Substitutions in a nanobody designed against a bacterial killer protein

Target, a bacterial plasmid maintenance system killer protein: MELHFKSRKLEKSCSVERESVRMWGAERSRVVRRRLAELAAAESLAVISCLPPARLHPLSGDRDGQFAVDVQHPFRLVFEPYQDEIPCLADGGVDKAKITAIRILGVEDYHGR

Starting nanobody (VHH, 121 residues): QVQLQESGGGLVQAGGSLRLSCAASGRTSSTLMIGWFRQAPGTEREFVAAIDWSDGDTYYADSVKGRFTISIDKAKNTVYLQMNSLKPEDTAVYYCAAIVIEGSRTWKNYWGQGTQVTVSS

Co-folded model of the target and the binder:
Amino acid sequence: MELHFKSRKLEKSCSVERESVRMWGAERSRVVRRRLAELAAAESLAVISCLPPARLHPLSGDRDGQFAVDVQHPFRLVFEPYQDEIPCLADGGVDKAKITAIRILGVEDYHGR
Amino acid sequence: QVQLQESGGGLVQAGGSLRLSCAASGRTSSTLMIGWFRQAPGTEREFVAAIDWSDGDTYYADSVKGRFTISIDKAKNTVYLQMNSLKPEDTAVYYCAAIVIEGSRTWKNYWGQGTQVTVSS
């Protein structure tokens, strides 16, 4: 998938190792970069559902329409579909097979911090 | 654009070794990572290993850790995957992948054509 970053600062935190380690520590930053590599390589968001360690899940409430993957408990990588058309399934859920571009929003703990 | 060409696939017996090569022609300083994914019939393409081009930091899937080694020859613009202690479960098409930073904050992934690895018992 095409990965867009919420900000240039967030992109540098992911692409520049020193910045990643400063933000998340050495171990978590390695998992973050691995997850980003997996997301970038996936043809669609549906492929990420087949990666058990990622634990792809939708967010709810104020975060409706957003998704997360695990990067090291209690932290997760949060993102959203980022394309003109976002098809839904009959149940109102996003058709993940049709999502080919996403916007990376950040890394946060399980409680949104 | 970066162009990726894999080589070194083939048939090998279980417990054997194989080295894959990925030649990255047209690579620029915007290339963040080069790595390997694999796909067995009836499965999704899965992560195997990656290397950060600039600092040489390496990443491995748990299923290959300790058996596979990714490395880089910067002078040849080539990434290698040394595969040791091969198992029948390692049978797949292996794809080279590159992540390139385009524009100010966009990452795109580029694929090679793949090379078949077959591990017989």

The site on the target comprised an N-terminal segment, including the strand from Glu2 to Phe5, and helical surfaces carrying Glu11 to Glu17, Arg30 to Ala41, Val47 and Cys50. The binder's CDR3 lay along the strand and reached the helices, its CDR2 faced target Glu17, Arg30 and Arg33, and its framework covered target residues from Arg34 to Cys50. Residues are numbered sequentially along each chain, not by an antibody scheme.

All structures and effects on binding described here were computed, not measured. Each round made one substitution in the parent, meaning the best design up to that point.

1. The predicted effect on affinity of changing binder tryptophan 107 to arginine was severely detrimental. In CDR3, Trp107 had paired its backbone with target Leu3, hydrogen-bonded to Glu11 and packed against Leu3, Phe5, Cys14, Ser15 and Leu36. The variant could not be placed reliably on the target, so its contacts were unknown. A flexible, charged side chain was presumably a poor replacement for a broad ring in this largely nonpolar pocket. The parent was kept.

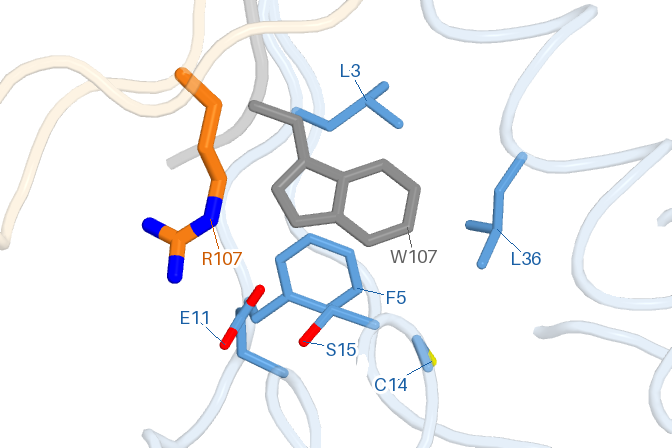
Tryptophan 107 to arginine, laid onto the parent's pose near target Leu3, Phe5, Glu11, Cys14, Ser15 and Leu36, with the old side chain gray, the new one orange and target residues blue. Throughout, dashed lines are the polar contacts of just the one model drawn; the text follows the consensus of the predictions, so the two can differ.

2. Binding to the target, given the change of binder lysine 108 to glutamate, was predicted to drop sharply. This CDR3 lysine had rested against target Glu2 and formed a salt bridge with it. No trustworthy complex emerged for the variant, which was discarded. Reversing the charge probably turned an attraction into a repulsion beside the strand pairing.

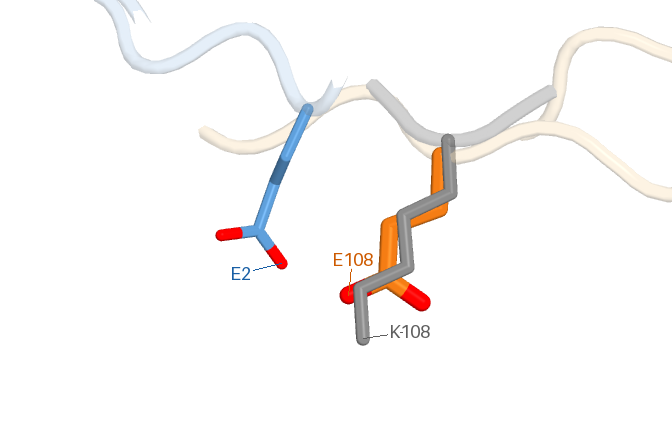
Lysine 108 to glutamate, shown with target Glu2.

3. The modelled consequence of changing binder isoleucine 99 to phenylalanine was greatly weakened binding. Ile99, in CDR3, had packed against target Ala37 and Ala40, and the phenylalanine reached Ala41 as well. However, binder Asn109 lost its contact with Ala40 and Ala41, and binder Arg105 shifted from target Glu11 to Arg8. The ring seemed too bulky for this closely fitted patch, displacing its neighbours. Isoleucine was retained.

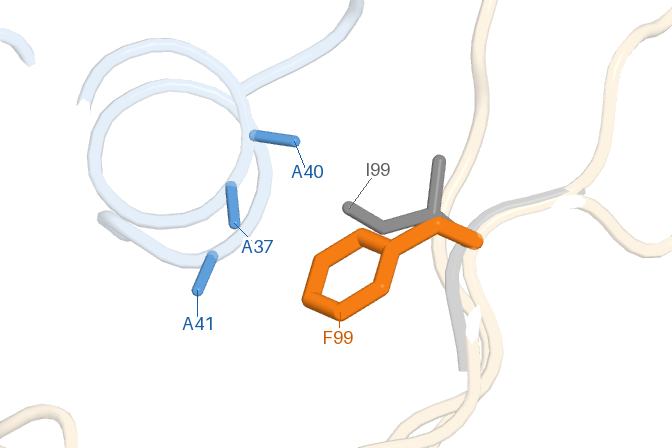
Isoleucine 99 to phenylalanine, shown with target Ala37, Ala40 and Ala41.

4. With binder tryptophan 107 changed to valine, predicted binding was far weaker than for the parent. As in round 1, the variant had no dependable placement. Valine is nonpolar, but it is too short to span the pocket from target Leu3 to Leu36 and has no side-chain donor for Glu11. Together the two substitutions suggested that the size and shape of the indole mattered, and tryptophan stayed.

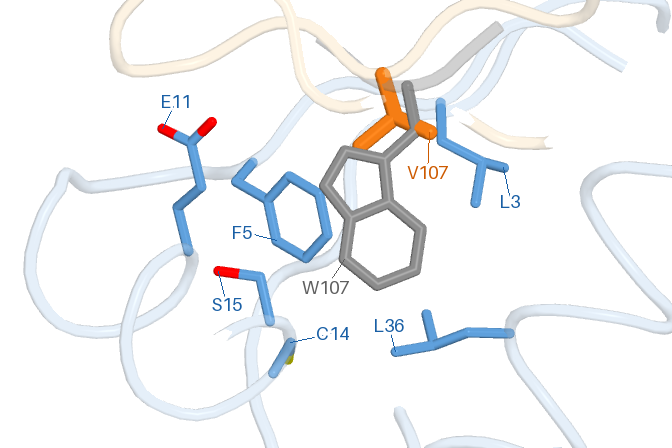
Tryptophan 107 to valine, shown with target Leu3, Phe5, Glu11, Cys14, Ser15 and Leu36.

5. The expected effect on affinity of changing binder aspartate 55 to serine was beneficial. Asp55, in CDR2, had held a negative charge close to target Glu17, whereas the neutral serine only grazed that residue. No new bond appeared, so the gain most likely came from relieving repulsion. This variant became the parent.

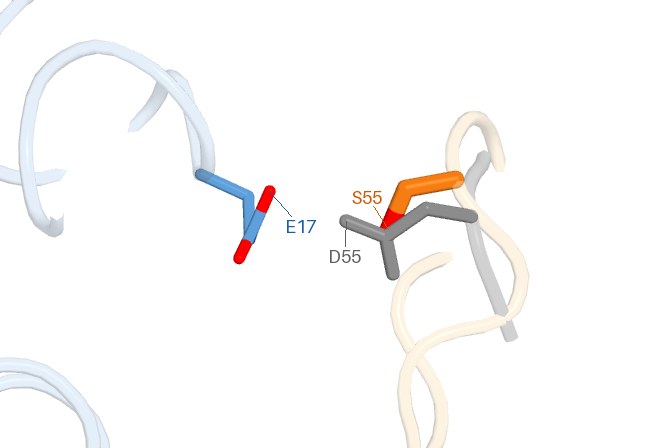
Aspartate 55 to serine, shown with target Glu17.

6. Binding, given the change of binder threonine 106 to arginine, was predicted to stay level. Both side chains lay against target Glu2 and His4 from CDR3, but the arginine traded the threonine's hydrogen bond to His4 for a salt bridge with Glu2. Binder Lys108 meanwhile lost its own bridge to Glu2, so the ion pair had apparently changed hands with no net gain. The parent was unchanged.

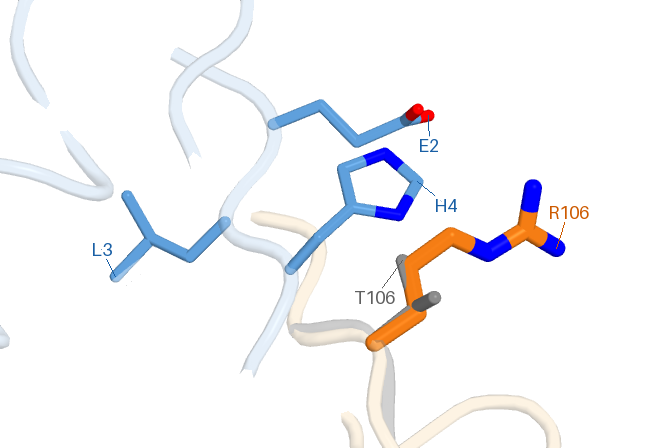
Threonine 106 to arginine, shown with target Glu2, Leu3 and His4.

7. The computed consequence of changing binder aspartate 52 to leucine was preserved binding. Asp52, in CDR2, had formed a salt bridge with target Arg33. Leucine gave this up and instead packed against Arg33 and Glu17. The added packing may have offset the lost attraction, but it brought no advantage, and aspartate remained.

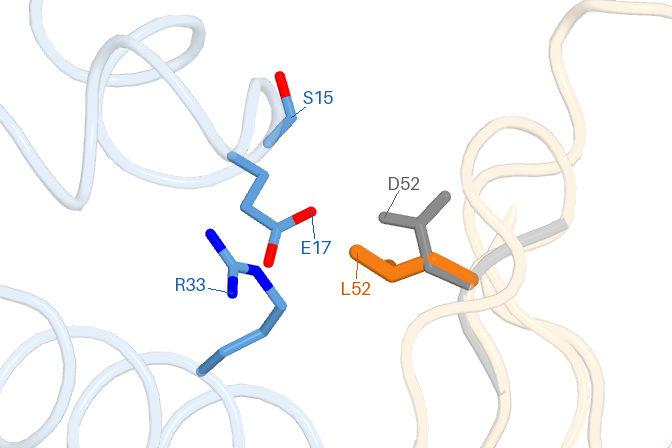
Aspartate 52 to leucine, shown with target Ser15, Glu17 and Arg33.

8. With binder aspartate 57 changed to alanine, predicted binding was stronger than for the parent. This CDR2 aspartate had bridged to target Arg30 in the starting design, but in the parent it simply pressed its like charge against Glu17. Alanine kept the contact without the charge, which probably explained the gain. Binder Met33 also came to touch target Arg33, while binder Thr58 lost its backbone hydrogen bond to Arg30 and binder Arg105 left Glu11. The variant, carrying Ser55 and Ala57, became the parent.

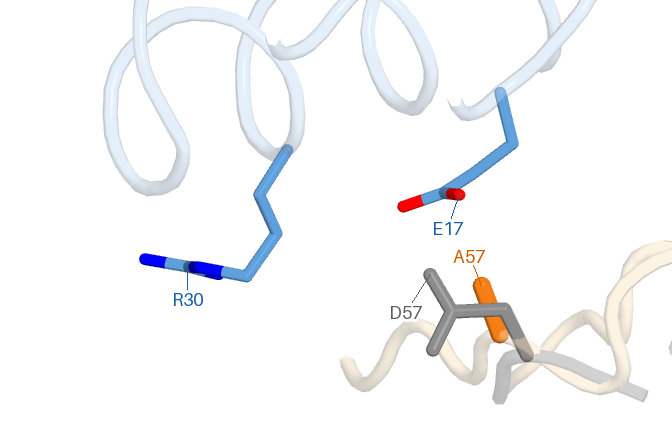
Aspartate 57 to alanine, shown with target Glu17 and Arg30.

9. Changing binder threonine 106 to histidine had no expected effect on affinity. Histidine still lay against target Glu2 and His4, although the hydrogen bond to His4 was gone. Next to it, binder Arg105 released target Phe5, Lys6 and Ser7 and formed a salt bridge with Glu11. This part of CDR3 appeared to have alternative arrangements of similar worth. The substitution was not carried forward.

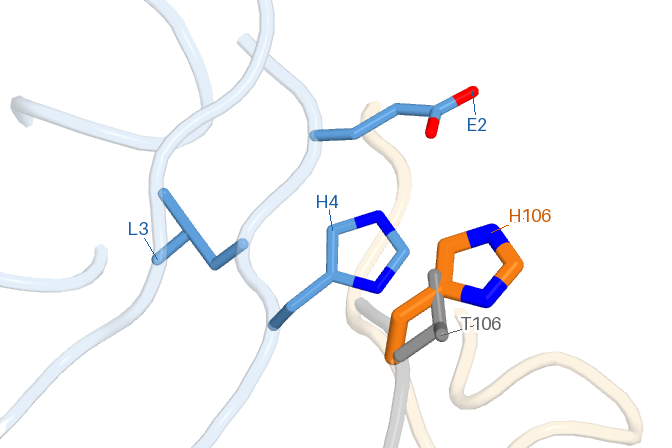
Threonine 106 to histidine, shown with target Glu2, Leu3 and His4.

10. Binding, given the change of binder serine 55 to alanine, was predicted to hold steady. Alanine rested against target Glu17 just as serine did in the parent, and binder Arg105 regained contact with target Glu11. The hydroxyl thus seemed dispensable, supporting the view that round 5 had worked by removing a charge. Serine was kept.

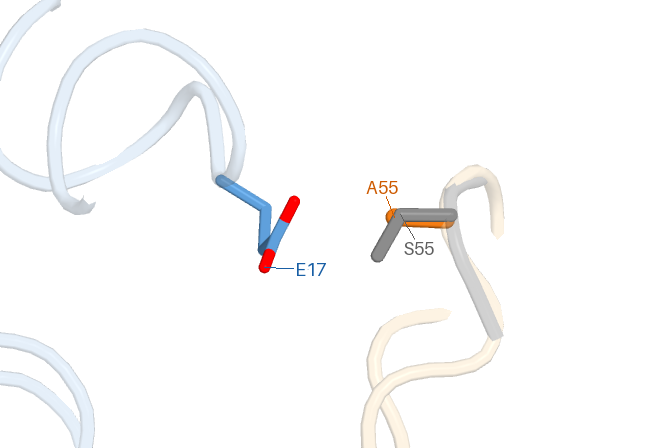
Serine 55 to alanine, shown with target Glu17.

11. The predicted consequence of changing binder tyrosine 59 to histidine was weakened binding. Tyr59, in CDR2, had packed against target Arg30 and Arg33 and hydrogen-bonded to Arg33. The shorter histidine kept the packing but lost the bond. Contacts around target Glu17 also changed: binder Ser55 gained a hydrogen bond to it, Ala57 lost contact, and the like-charged Asp52 came close. The lost bond and the new repulsion could both have contributed, and the variant was set aside.

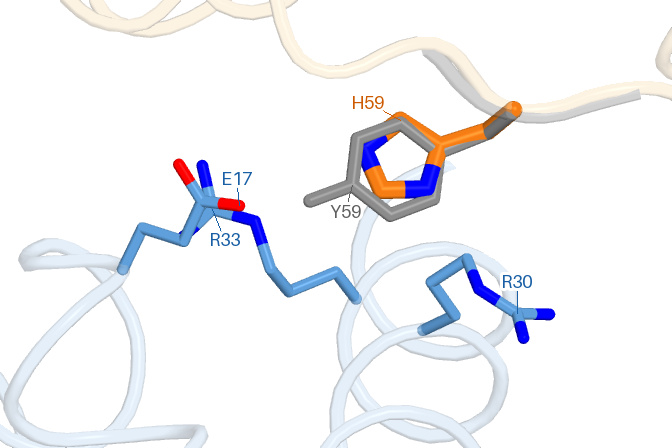
Tyrosine 59 to histidine, shown with target Glu17, Arg30 and Arg33.

12. With binder aspartate 52 changed to lysine, modelled binding was much weaker than for the parent. Lysine hydrogen-bonded to the backbone of target Ser15, but it put a positive charge beside Arg33, where the salt bridge had been. Farther away, binder Glu44 lost target Val47, and binder Phe47 lost target Arg34 and Glu38. Since neutral leucine had been tolerated, repulsion and a disturbed framework fit were likelier causes than the missing bridge alone. The parent was retained.

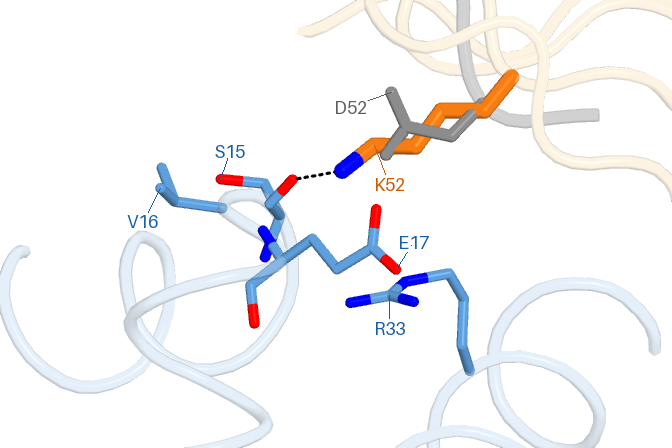
Aspartate 52 to lysine, shown with target Ser15, Val16, Glu17 and Arg33.

13. No effect on affinity was expected from changing binder serine 55 to threonine. Serine had packed against target Glu17, while threonine made only glancing contact with it. Neither the extra methyl group nor the looser contact seemed to matter while the position stayed uncharged. Serine again remained.

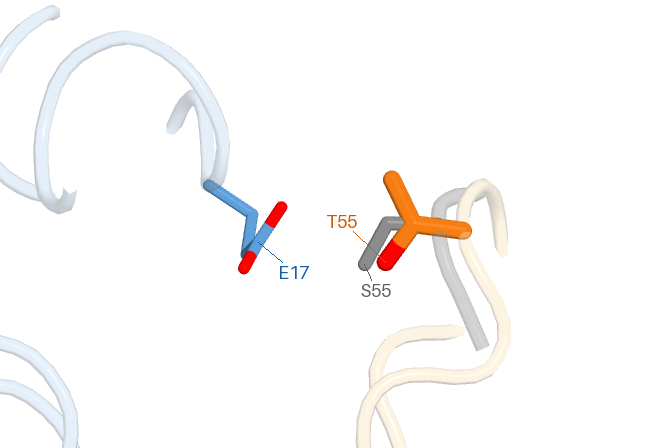
Serine 55 to threonine, shown with target Glu17.

14. Binding, given the change of binder threonine 106 to valine, was predicted to remain level. Valine, similar in shape but lacking the hydroxyl, kept the packing on target Glu2 and His4 without the hydrogen bond. As in round 9, binder Arg105 exchanged target Phe5, Lys6 and Ser7 for a salt bridge with Glu11. Position 106 had now accepted charged, aromatic and aliphatic side chains, all preserving that packing. The parent stood.

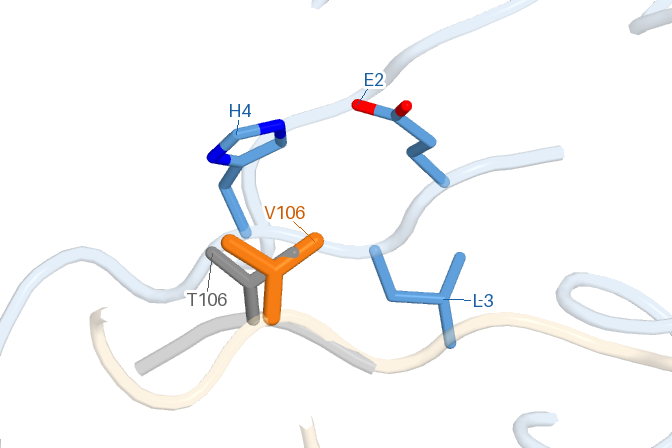
Threonine 106 to valine, shown with target Glu2, Leu3 and His4.

15. The modelled consequence of changing binder leucine 32 to isoleucine was preserved binding. Either isomer packed against target Ser15 from CDR1. Among other small shifts, binder Trp107 moved its hydrogen bond from target Glu11 to Ser15, and binder Met33 lost contact with target Arg33. The difference in branching appeared unimportant, and leucine was kept.

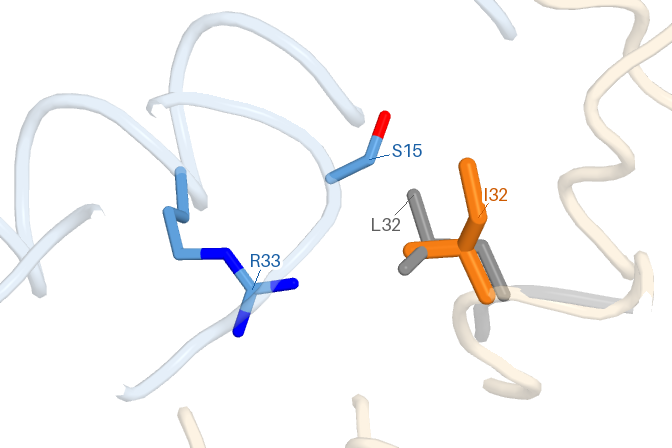
Leucine 32 to isoleucine, shown with target Ser15 and Arg33.

16. With binder aspartate 52 changed to tyrosine, computed binding was weaker than for the parent. In place of the salt bridge, tyrosine packed against target Arg33 and hydrogen-bonded to its backbone. Binder Met33 moved from Arg33 to target Ala37, and in the framework Glu44 lost target Cys50 and Phe47 lost target Arg34. Despite some new contacts nearby, the large ring may have unsettled the framework fit, as lysine had and leucine had not. The variant was dropped.

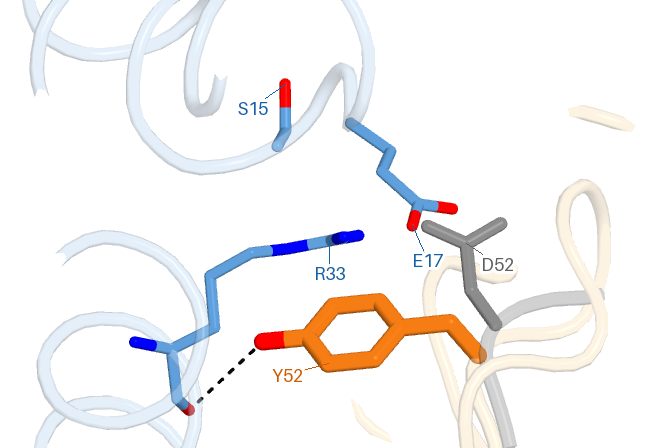
Aspartate 52 to tyrosine, shown with target Ser15, Glu17 and Arg33.

17. Changing binder serine 55 to asparagine had no predicted effect on affinity. The amide hydrogen-bonded to target Glu17, which serine had only touched, yet this earned nothing, perhaps because water competes well for such bonds. Asparagine closely resembles the original aspartate in shape, so its parity with serine again pointed to charge as the earlier liability. The parent was unchanged.

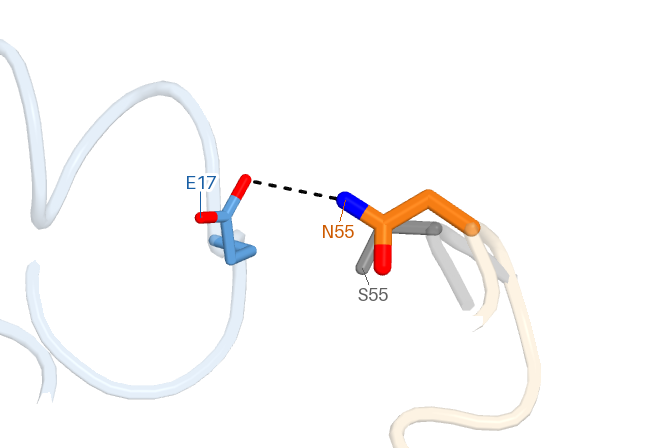
Serine 55 to asparagine, shown with target Glu17.

18. Binding, given the change of binder arginine 105 to serine, was predicted to stay about the same. This CDR3 arginine had paired its backbone with target Phe5, hydrogen-bonded to the backbone of Lys6 and packed against Ser7 and Arg8. Serine touched only Glu11, and binder Thr106 lost its hydrogen bond to target His4. The contacts did not explain why these losses cost so little, although the shifting of Arg105 in earlier rounds suggested a loose attachment. Arginine was retained.

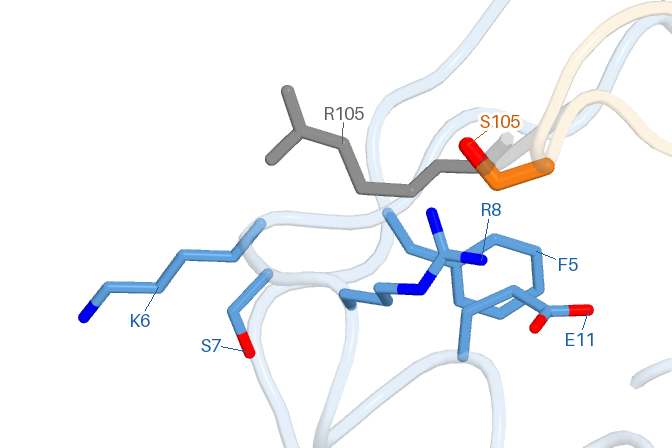
Arginine 105 to serine, shown with target Phe5, Lys6, Ser7, Arg8 and Glu11.

The best design overall was that of round 8, which combined aspartate 55 to serine with aspartate 57 to alanine. Its complex was modelled with confidence, and it was predicted to bind far better than the starting nanobody.

Final sequence: QVQLQESGGGLVQAGGSLRLSCAASGRTSSTLMIGWFRQAPGTEREFVAAIDWSSGATYYADSVKGRFTISIDKAKNTVYLQMNSLKPEDTAVYYCAAIVIEGSRTWKNYWGQGTQVTVSS

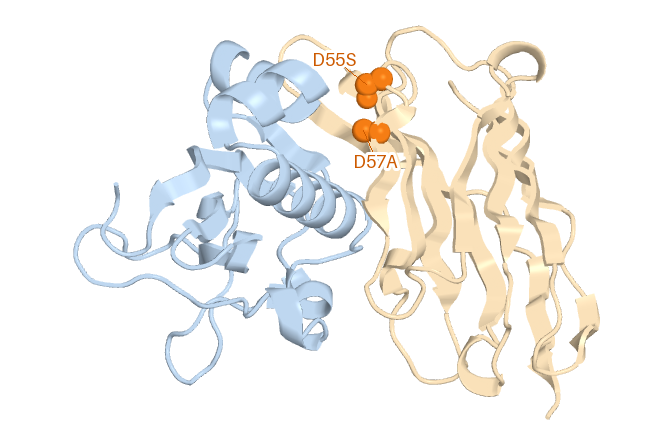
The whole final complex, with the target pale blue, the binder pale orange and the side chains that differ from the start as orange spheres.

For this target, the predictions favored a CDR3 anchored at the N-terminal strand. They called for tryptophan at binder position 107, filling the pocket of target Leu3, Phe5, Cys14 and Leu36, for lysine rather than an acid at 108 opposite target Glu2, and for a compact aliphatic residue at 99 over target Ala37 and Ala40. In CDR2, they favored small, uncharged residues at 55 and 57 beside target Glu17, and tyrosine at 59 against Arg30 and Arg33. Binder position 52 accepted aspartate or leucine, while 32, 105 and 106 tolerated every replacement tried. The framework contacts of binder Glu44 and Phe47 were not tested directly, but their loss accompanied weaker predicted binding. The features to avoid were like charges facing target Glu2, Glu17 or Arg33, bulky rings at binder positions 52 and 99, and loss of the tryptophan at 107.